Researcher: The target is a bacterial DUF3850 domain-containing protein: MEVQKLKILPEFFKAVLNGDKLFEIRRNDRDYQQGQNVELAEWDGKDYTGRSVLEVITYVTDYHQQPGYVVFGMRPID

The starting design is a 68-residue minibinder: GLSFPELLSLVKEYAKKSPALQPIAESFAKAAFEIAEKNGYKSIKKVFKSVKLLMEQYLEILEEEEDQ

Folding the sequences together gives this model.
Amino acid sequence: MEVQKLKILPEFFKAVLNGDKLFEIRRNDRDYQQGQNVELAEWDGKDYTGRSVLEVITYVTDYHQQPGYVVFGMRPID
Amino acid sequence: GLSFPELLSLVKEYAKKSPALQPIAESFAKAAFEIAEKNGYKSIKKVFKSVKLLMEQYLEILEEEEDQ
């Protein structure tokens, strides 16, 4: 199973680390599904900073989202 | 537990900060509620804090698309 690498801005990356950011909104260009692993790689707008976290998608919904977008829940993988 | 009407009210109030957020407030609140129920999140404060971050992330996505 491939791991999707996703760019995340530093302020949101910190919120994921702190346990404050439980949900992601993404364009569903990667067919996100429950049980998939994603790598949230910190990206400062120009370059990857070198930090990342591995998360598992716990639930995906497109309920009333803009066309082509999904919201998913996630948990850290230790 | 977690109350959807209470969460929706909080999310709609926050969405007033931006015209881009107002049309999506209910959808984000509903998505967050579904995920919270499936994952066992019970704190409305924690869930709402995460919805605020979700909304801010969405605004950043829109700004990036304008730059493309």

How does it sit?

Modeller: Its second and third helices lie across the target's strands, covering target Phe23, Ile25 and Val71, and the third also reaches target Phe12. Every structure and effect on binding described here comes from computation, not experiment.

Researcher: What happens with binder replacements Glu34 to Val, Leu54 to Val and Glu56 to Asp?

Modeller: They are predicted to be harmful, so the starting design remains the baseline. Binder position 34 loses its hydrogen bond to target Thr61, the shorter Val54 no longer reaches target Glu24 or Val71, and Asp56 sits near the similarly charged target Glu11. Any of these could contribute.

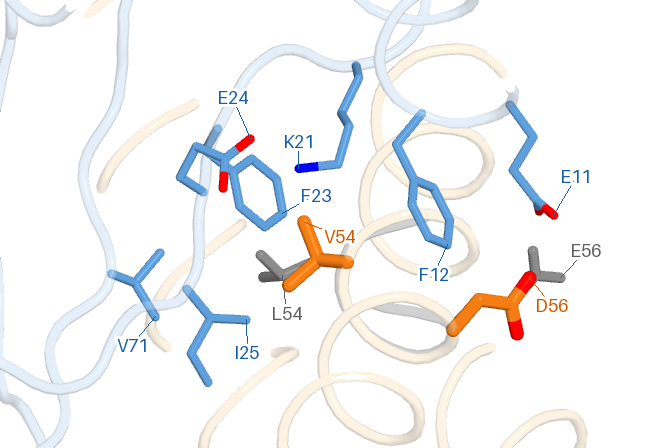
Leu54 to Val and Glu56 to Asp, old side chains gray and new orange, with target residues including Glu11, Phe23 and Val71 in blue. Dashes in these pictures mark polar contacts in a single prediction; only those that persist from model to model count as bonds in the text.

Researcher: And Lys46 to Arg with Ser50 to Ala, in helix 3?

Modeller: This step is predicted to be helpful and becomes the baseline. Arg46 still rests on target Leu22. Ala50 gives up serine's hydrogen bonds to the target backbone but stays against target Leu22 and Phe23. A small nonpolar group may suit that greasy spot, though neither replacement is isolated.

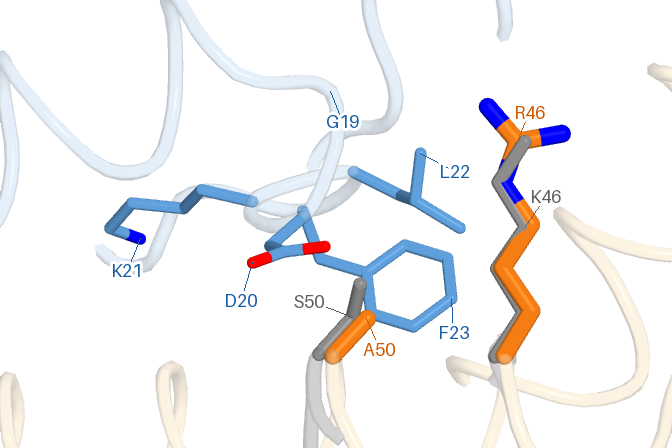
Ser50 to Ala and Lys46 to Arg, with target Asp20, Leu22 and Phe23.

Researcher: Ala31 to Tyr, Ala32 to Met and Ile35 to Phe, in helix 2?

Modeller: Together they are predicted to be very harmful, leaving no reliable placement for the binder. The original residues lie against the strands around target Phe23 and Val71, where three larger side chains probably cannot fit.

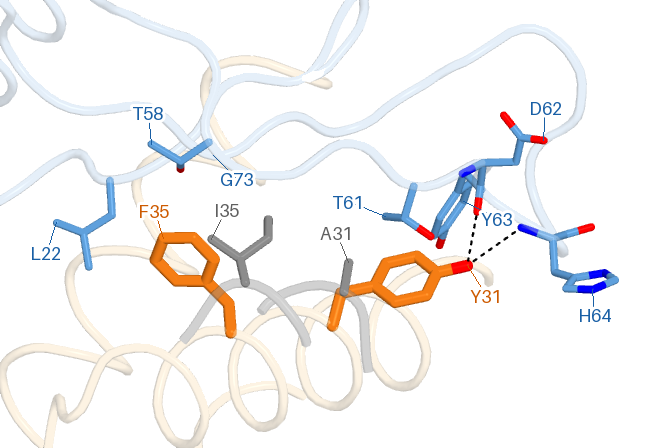
Ile35 to Phe and Ala31 to Tyr, with target Thr61, Tyr63 and Gly73.

Researcher: What about Phe28 to Leu and Glu60 to Val?

Modeller: The pair is predicted to be helpful and is carried forward. Leu28 only grazes target Ile25 and Val71, which phenylalanine covered. Val60 keeps target Phe12, adds target Leu9 and removes a negative charge near target Glu11, a plausible but unisolated source of the gain.

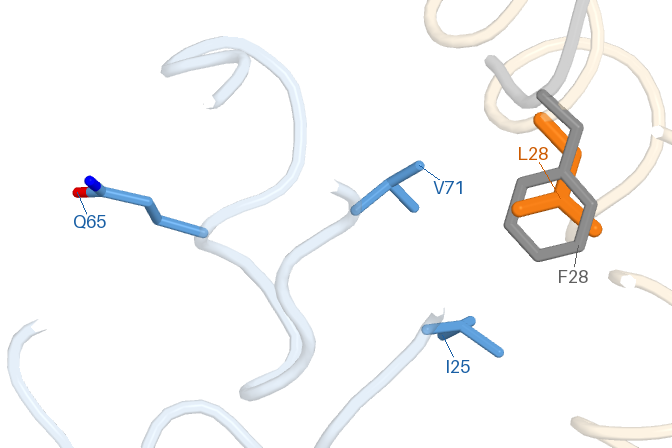
Phe28 to Leu, with target Ile25, Gln65 and Val71.

Researcher: Glu34 to Trp, Leu53 to Pro and Ile61 to Arg?

Modeller: These are predicted to be severely harmful, and no dependable complex emerges. Leu53 nestled against target Phe12 and Ala15, and Ile61 against target Ile25 and Tyr69. Proline may disrupt helix 3, while arginine brings charge to a hydrophobic contact.

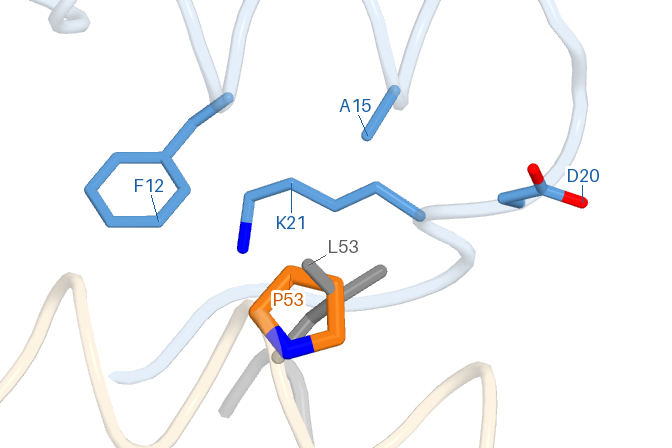
Leu53 to Pro, with target Phe12, Ala15, Asp20 and Lys21.

Researcher: How do Asn39 to Ile and Ala50 to Val fare?

Modeller: They are predicted to be very harmful. Ile39 trades a hydrogen bond with target Thr58 for contact with target Phe23. Binder Val50 and Arg46 lose target Leu22, and binder Gln57 loses its bond to the backbone of target Ile25. Branched valine may push the helix away.

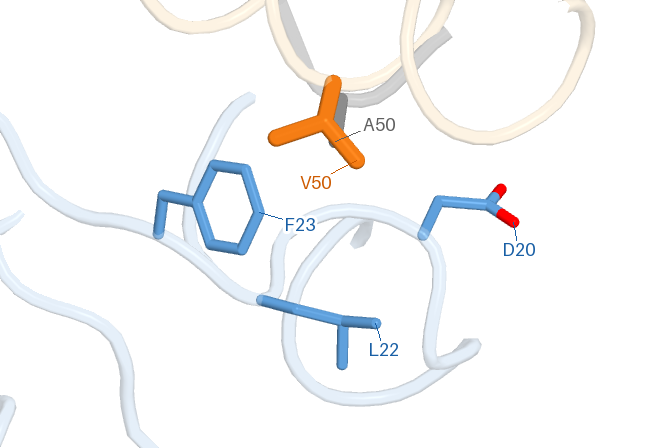
Ala50 to Val, with target Asp20, Leu22 and Phe23.

Researcher: Ile24 to Val and Leu62 to Lys?

Modeller: The step is predicted to be harmless but no gain, so the baseline stays. Val24 meets target Gln66 instead of brushing target Ile25, and Lys62 drops a faint contact with target Tyr69. Both positions seem peripheral.

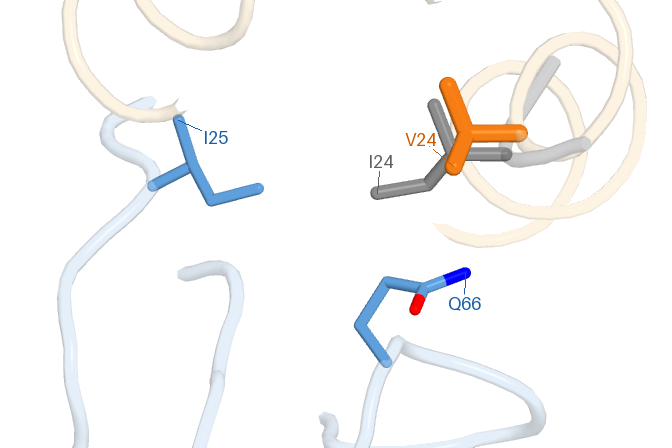
Ile24 to Val, with target Ile25 and Gln66.

Researcher: What of Pro23 to Glu, Ala32 to Ser and Val51 to Thr?

Modeller: This set is predicted to be helpful and joins the baseline. Binder position 23 still has no stable target contact, while Ser32 and Thr51 meet target Phe23 much as before. Binder Tyr41 gains contact with that ring, but the contacts otherwise explain little.

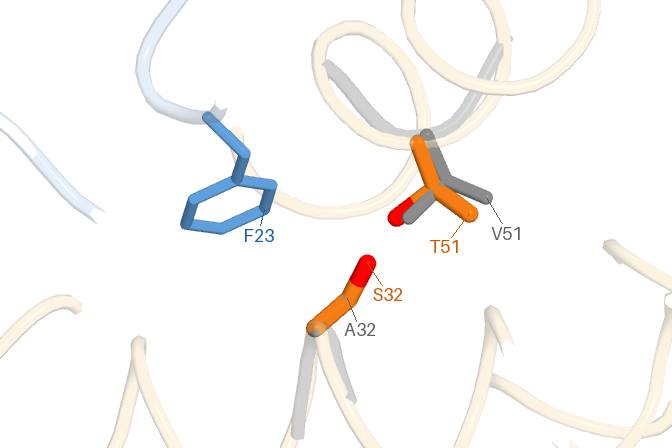
Ala32 to Ser and Val51 to Thr, with target Phe23.

Researcher: Phe4 to Tyr, Ile24 to Val and Val60 to Ala?

Modeller: They are predicted to be neutral and are not kept. Position 4, in helix 1, stays off the interface, and Val24 picks up target Gln66. Ala60 loses target Leu9 and binder Leu53 loses target Phe12, without evident net cost.

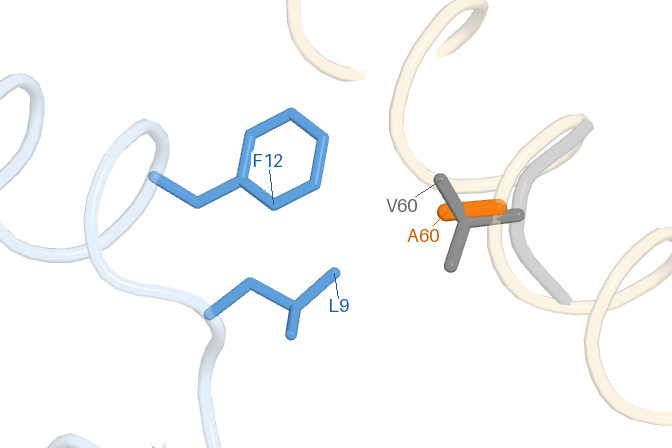
Val60 to Ala, with target Leu9 and Phe12.

Researcher: And Lys42 to Arg with Glu56 to Asp?

Modeller: Predicted to be harmless, this leaves the baseline unchanged. Loop position 42 makes no lasting contact, and Asp56 keeps target Phe12, although binder Gln57 loses its bond to the target backbone. Aspartate alone therefore seems unlikely to explain the first step.

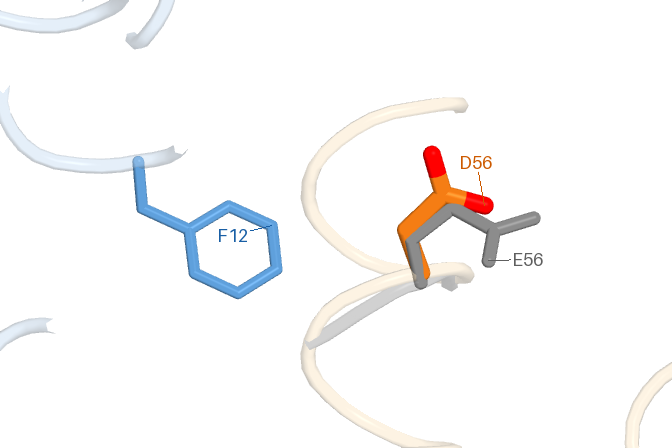
Glu56 to Asp, with target Phe12.

Researcher: Glu34 to Arg and Ile61 to Lys?

Modeller: That combination is predicted to be harmful. Arg34 lies against target Tyr59 and Tyr63 but loses glutamate's hydrogen bond to the former. Lys61 leaves target Ile25 and Tyr69 for target Leu9, which binder Val60 loses. Either the missing bond or the poorer hydrophobic fit could matter.

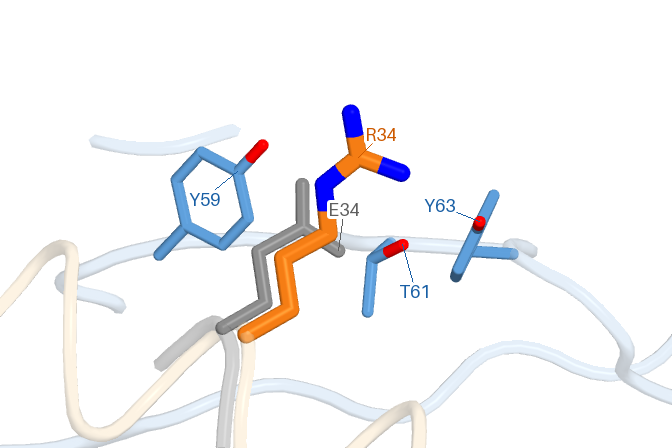
Glu34 to Arg, with target Tyr59, Thr61 and Tyr63.

Researcher: What about Lys52 to Gln with Val60 to Ala?

Modeller: The pair is predicted to be neutral and is not adopted. Neither side chain at 52 engages the target. Ala60 gives up target Leu9 but retains target Phe12, which apparently suffices.

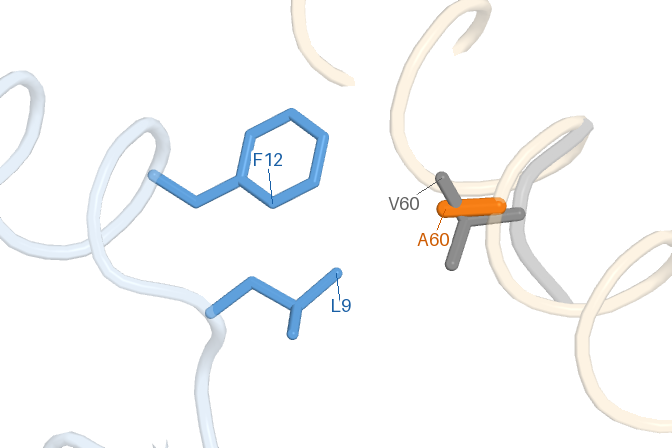
Val60 to Ala, beside target Leu9 and Phe12.

Researcher: Ile35 to Val and Val47 to Trp?

Modeller: This step is predicted to be strongly harmful. Ile35 spanned target Phe23, Thr61, Val71, Phe72 and Gly73, whereas valine reaches only the first. Trp47 adds bulk at target Phe23 without finding new partners. Lost packing, crowding or both may be responsible.

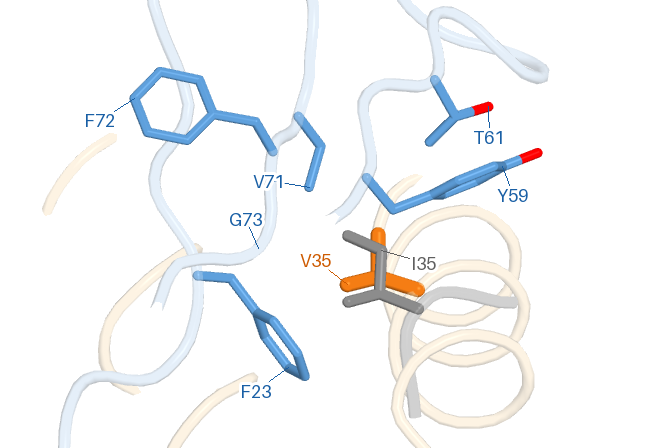
Ile35 to Val, with target Phe23, Thr61, Val71 and Gly73.

Researcher: Lys30 to Gln and Lys52 to Gln?

Modeller: They are predicted to be harmless, with no gain to keep. Gln30 newly touches and hydrogen-bonds to target Tyr63, while position 52 stays uninvolved. A bond at the rim may merely replace one to water.

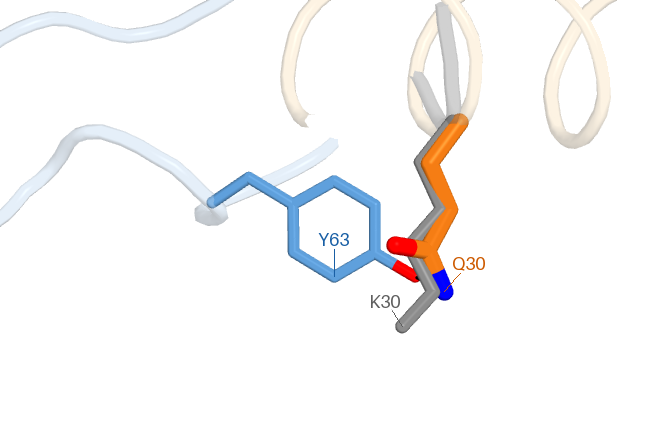
Lys30 to Gln, with target Tyr63.

Researcher: And Lys30 to Gln with Glu56 to Asp?

Modeller: That too is predicted to be neutral, and the baseline holds. Gln30 again reaches target Tyr63, now without the hydrogen bond, and Asp56 preserves the contact with target Phe12.

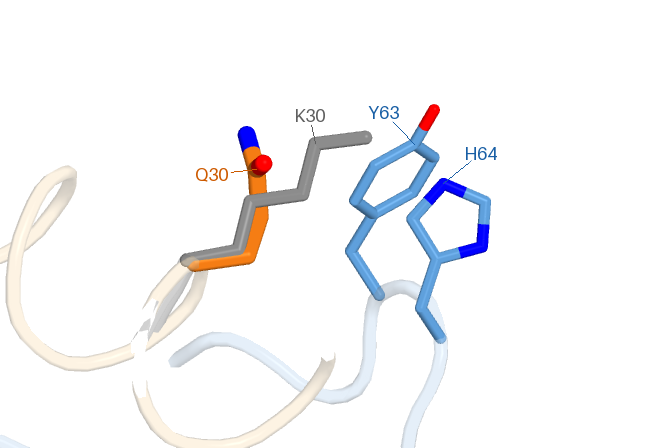
Lys30 to Gln, with target Tyr63 and His64.

Researcher: Lys49 to His, Ala50 to Arg and Tyr58 to Met?

Modeller: These replacements are predicted to be very harmful, and the binder finds no convincing position. Previously, binder Lys49 met target Asp20, and binder Tyr58 covered target Ile25 and Tyr69. Arginine probably overfills alanine's space against target Leu22 and Phe23, though the other changes may share the blame.

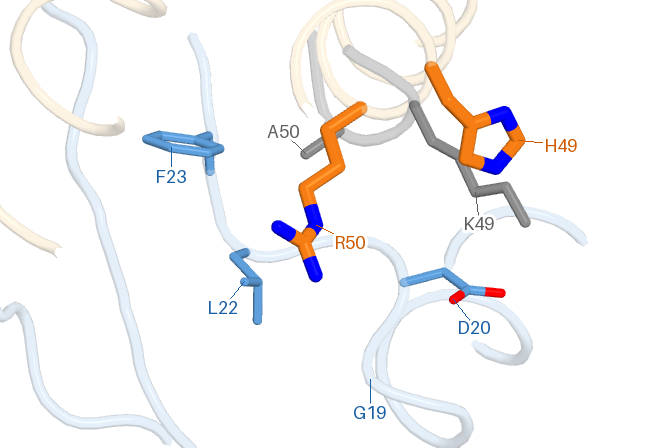
Ala50 to Arg and Lys49 to His, with target Asp20, Leu22 and Phe23.

Researcher: How about Ile24 to Val with Glu56 to Asp?

Modeller: It is predicted to be harmless, without displacing the baseline. Val24 gains target Gln66, Asp56 stays on target Phe12, and binder Tyr41 slips off target Phe23.

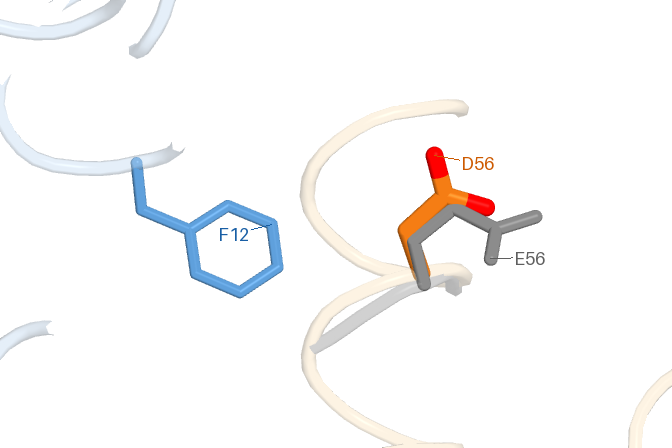
Glu56 to Asp, beside target Phe12.

Researcher: Lys52 to Gln, Glu56 to Asp and Leu62 to Lys?

Modeller: The step is predicted to be neutral and is not kept. Contacts at 52 and 62 remain absent or faint. Asp56 approaches the negative target Glu11 and binder Ile61 loses target Ile25, yet both changes seem tolerated.

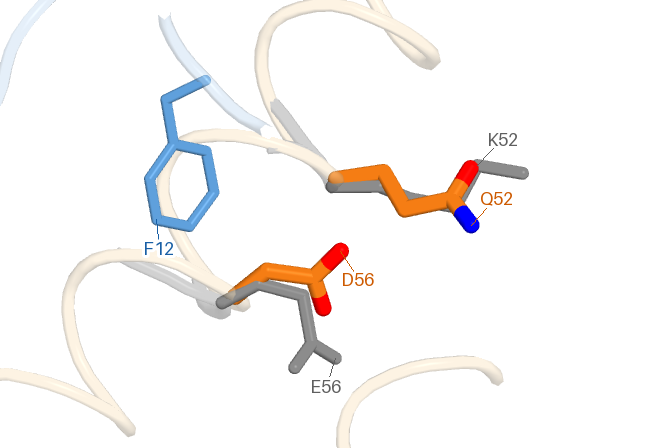
Glu56 to Asp and Lys52 to Gln, with target Phe12.

Researcher: Which design is best overall?

Modeller: The one carrying Pro23 to Glu, Phe28 to Leu, Ala32 to Ser, Lys46 to Arg, Ser50 to Ala, Val51 to Thr and Glu60 to Val. It is predicted to bind far better than the start, with a confidently modelled interface: GLSFPELLSLVKEYAKKSPALQEIAESLAKASFEIAEKNGYKSIKRVFKATKLLMEQYLVILEEEEDQ

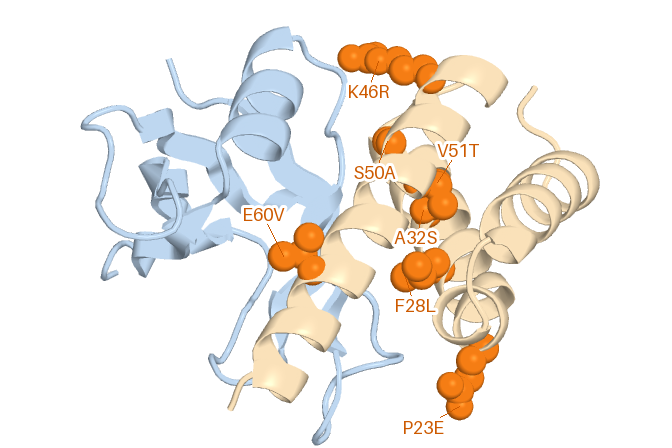
The final complex, target pale blue and binder pale orange, with side chains that differ from the start as orange spheres.

Researcher: What does this target want from a binder?

Modeller: The predictions favor a closely fitted hydrophobic face: binder Ile35 and Leu54 over target Phe23 and Val71, binder Tyr58 and Ile61 over target Ile25 and Tyr69, and binder Leu53 with a small nonpolar residue at 60 against target Phe12. They favor small side chains at binder positions 31, 32 and 50. Around this face, binder Glu34, Asn39 and Gln57 supply hydrogen bonds, and binder Glu65 pairs with target Arg27. Binder positions 24, 30, 52, 56 and 62 tolerate the replacements tried.

Because replacements came in groups, individual roles remain inferences. The predictions argue against bulk at 31, 32, 47 or 50, shortening 35 or 54, positive charge at 61, and proline within helix 3.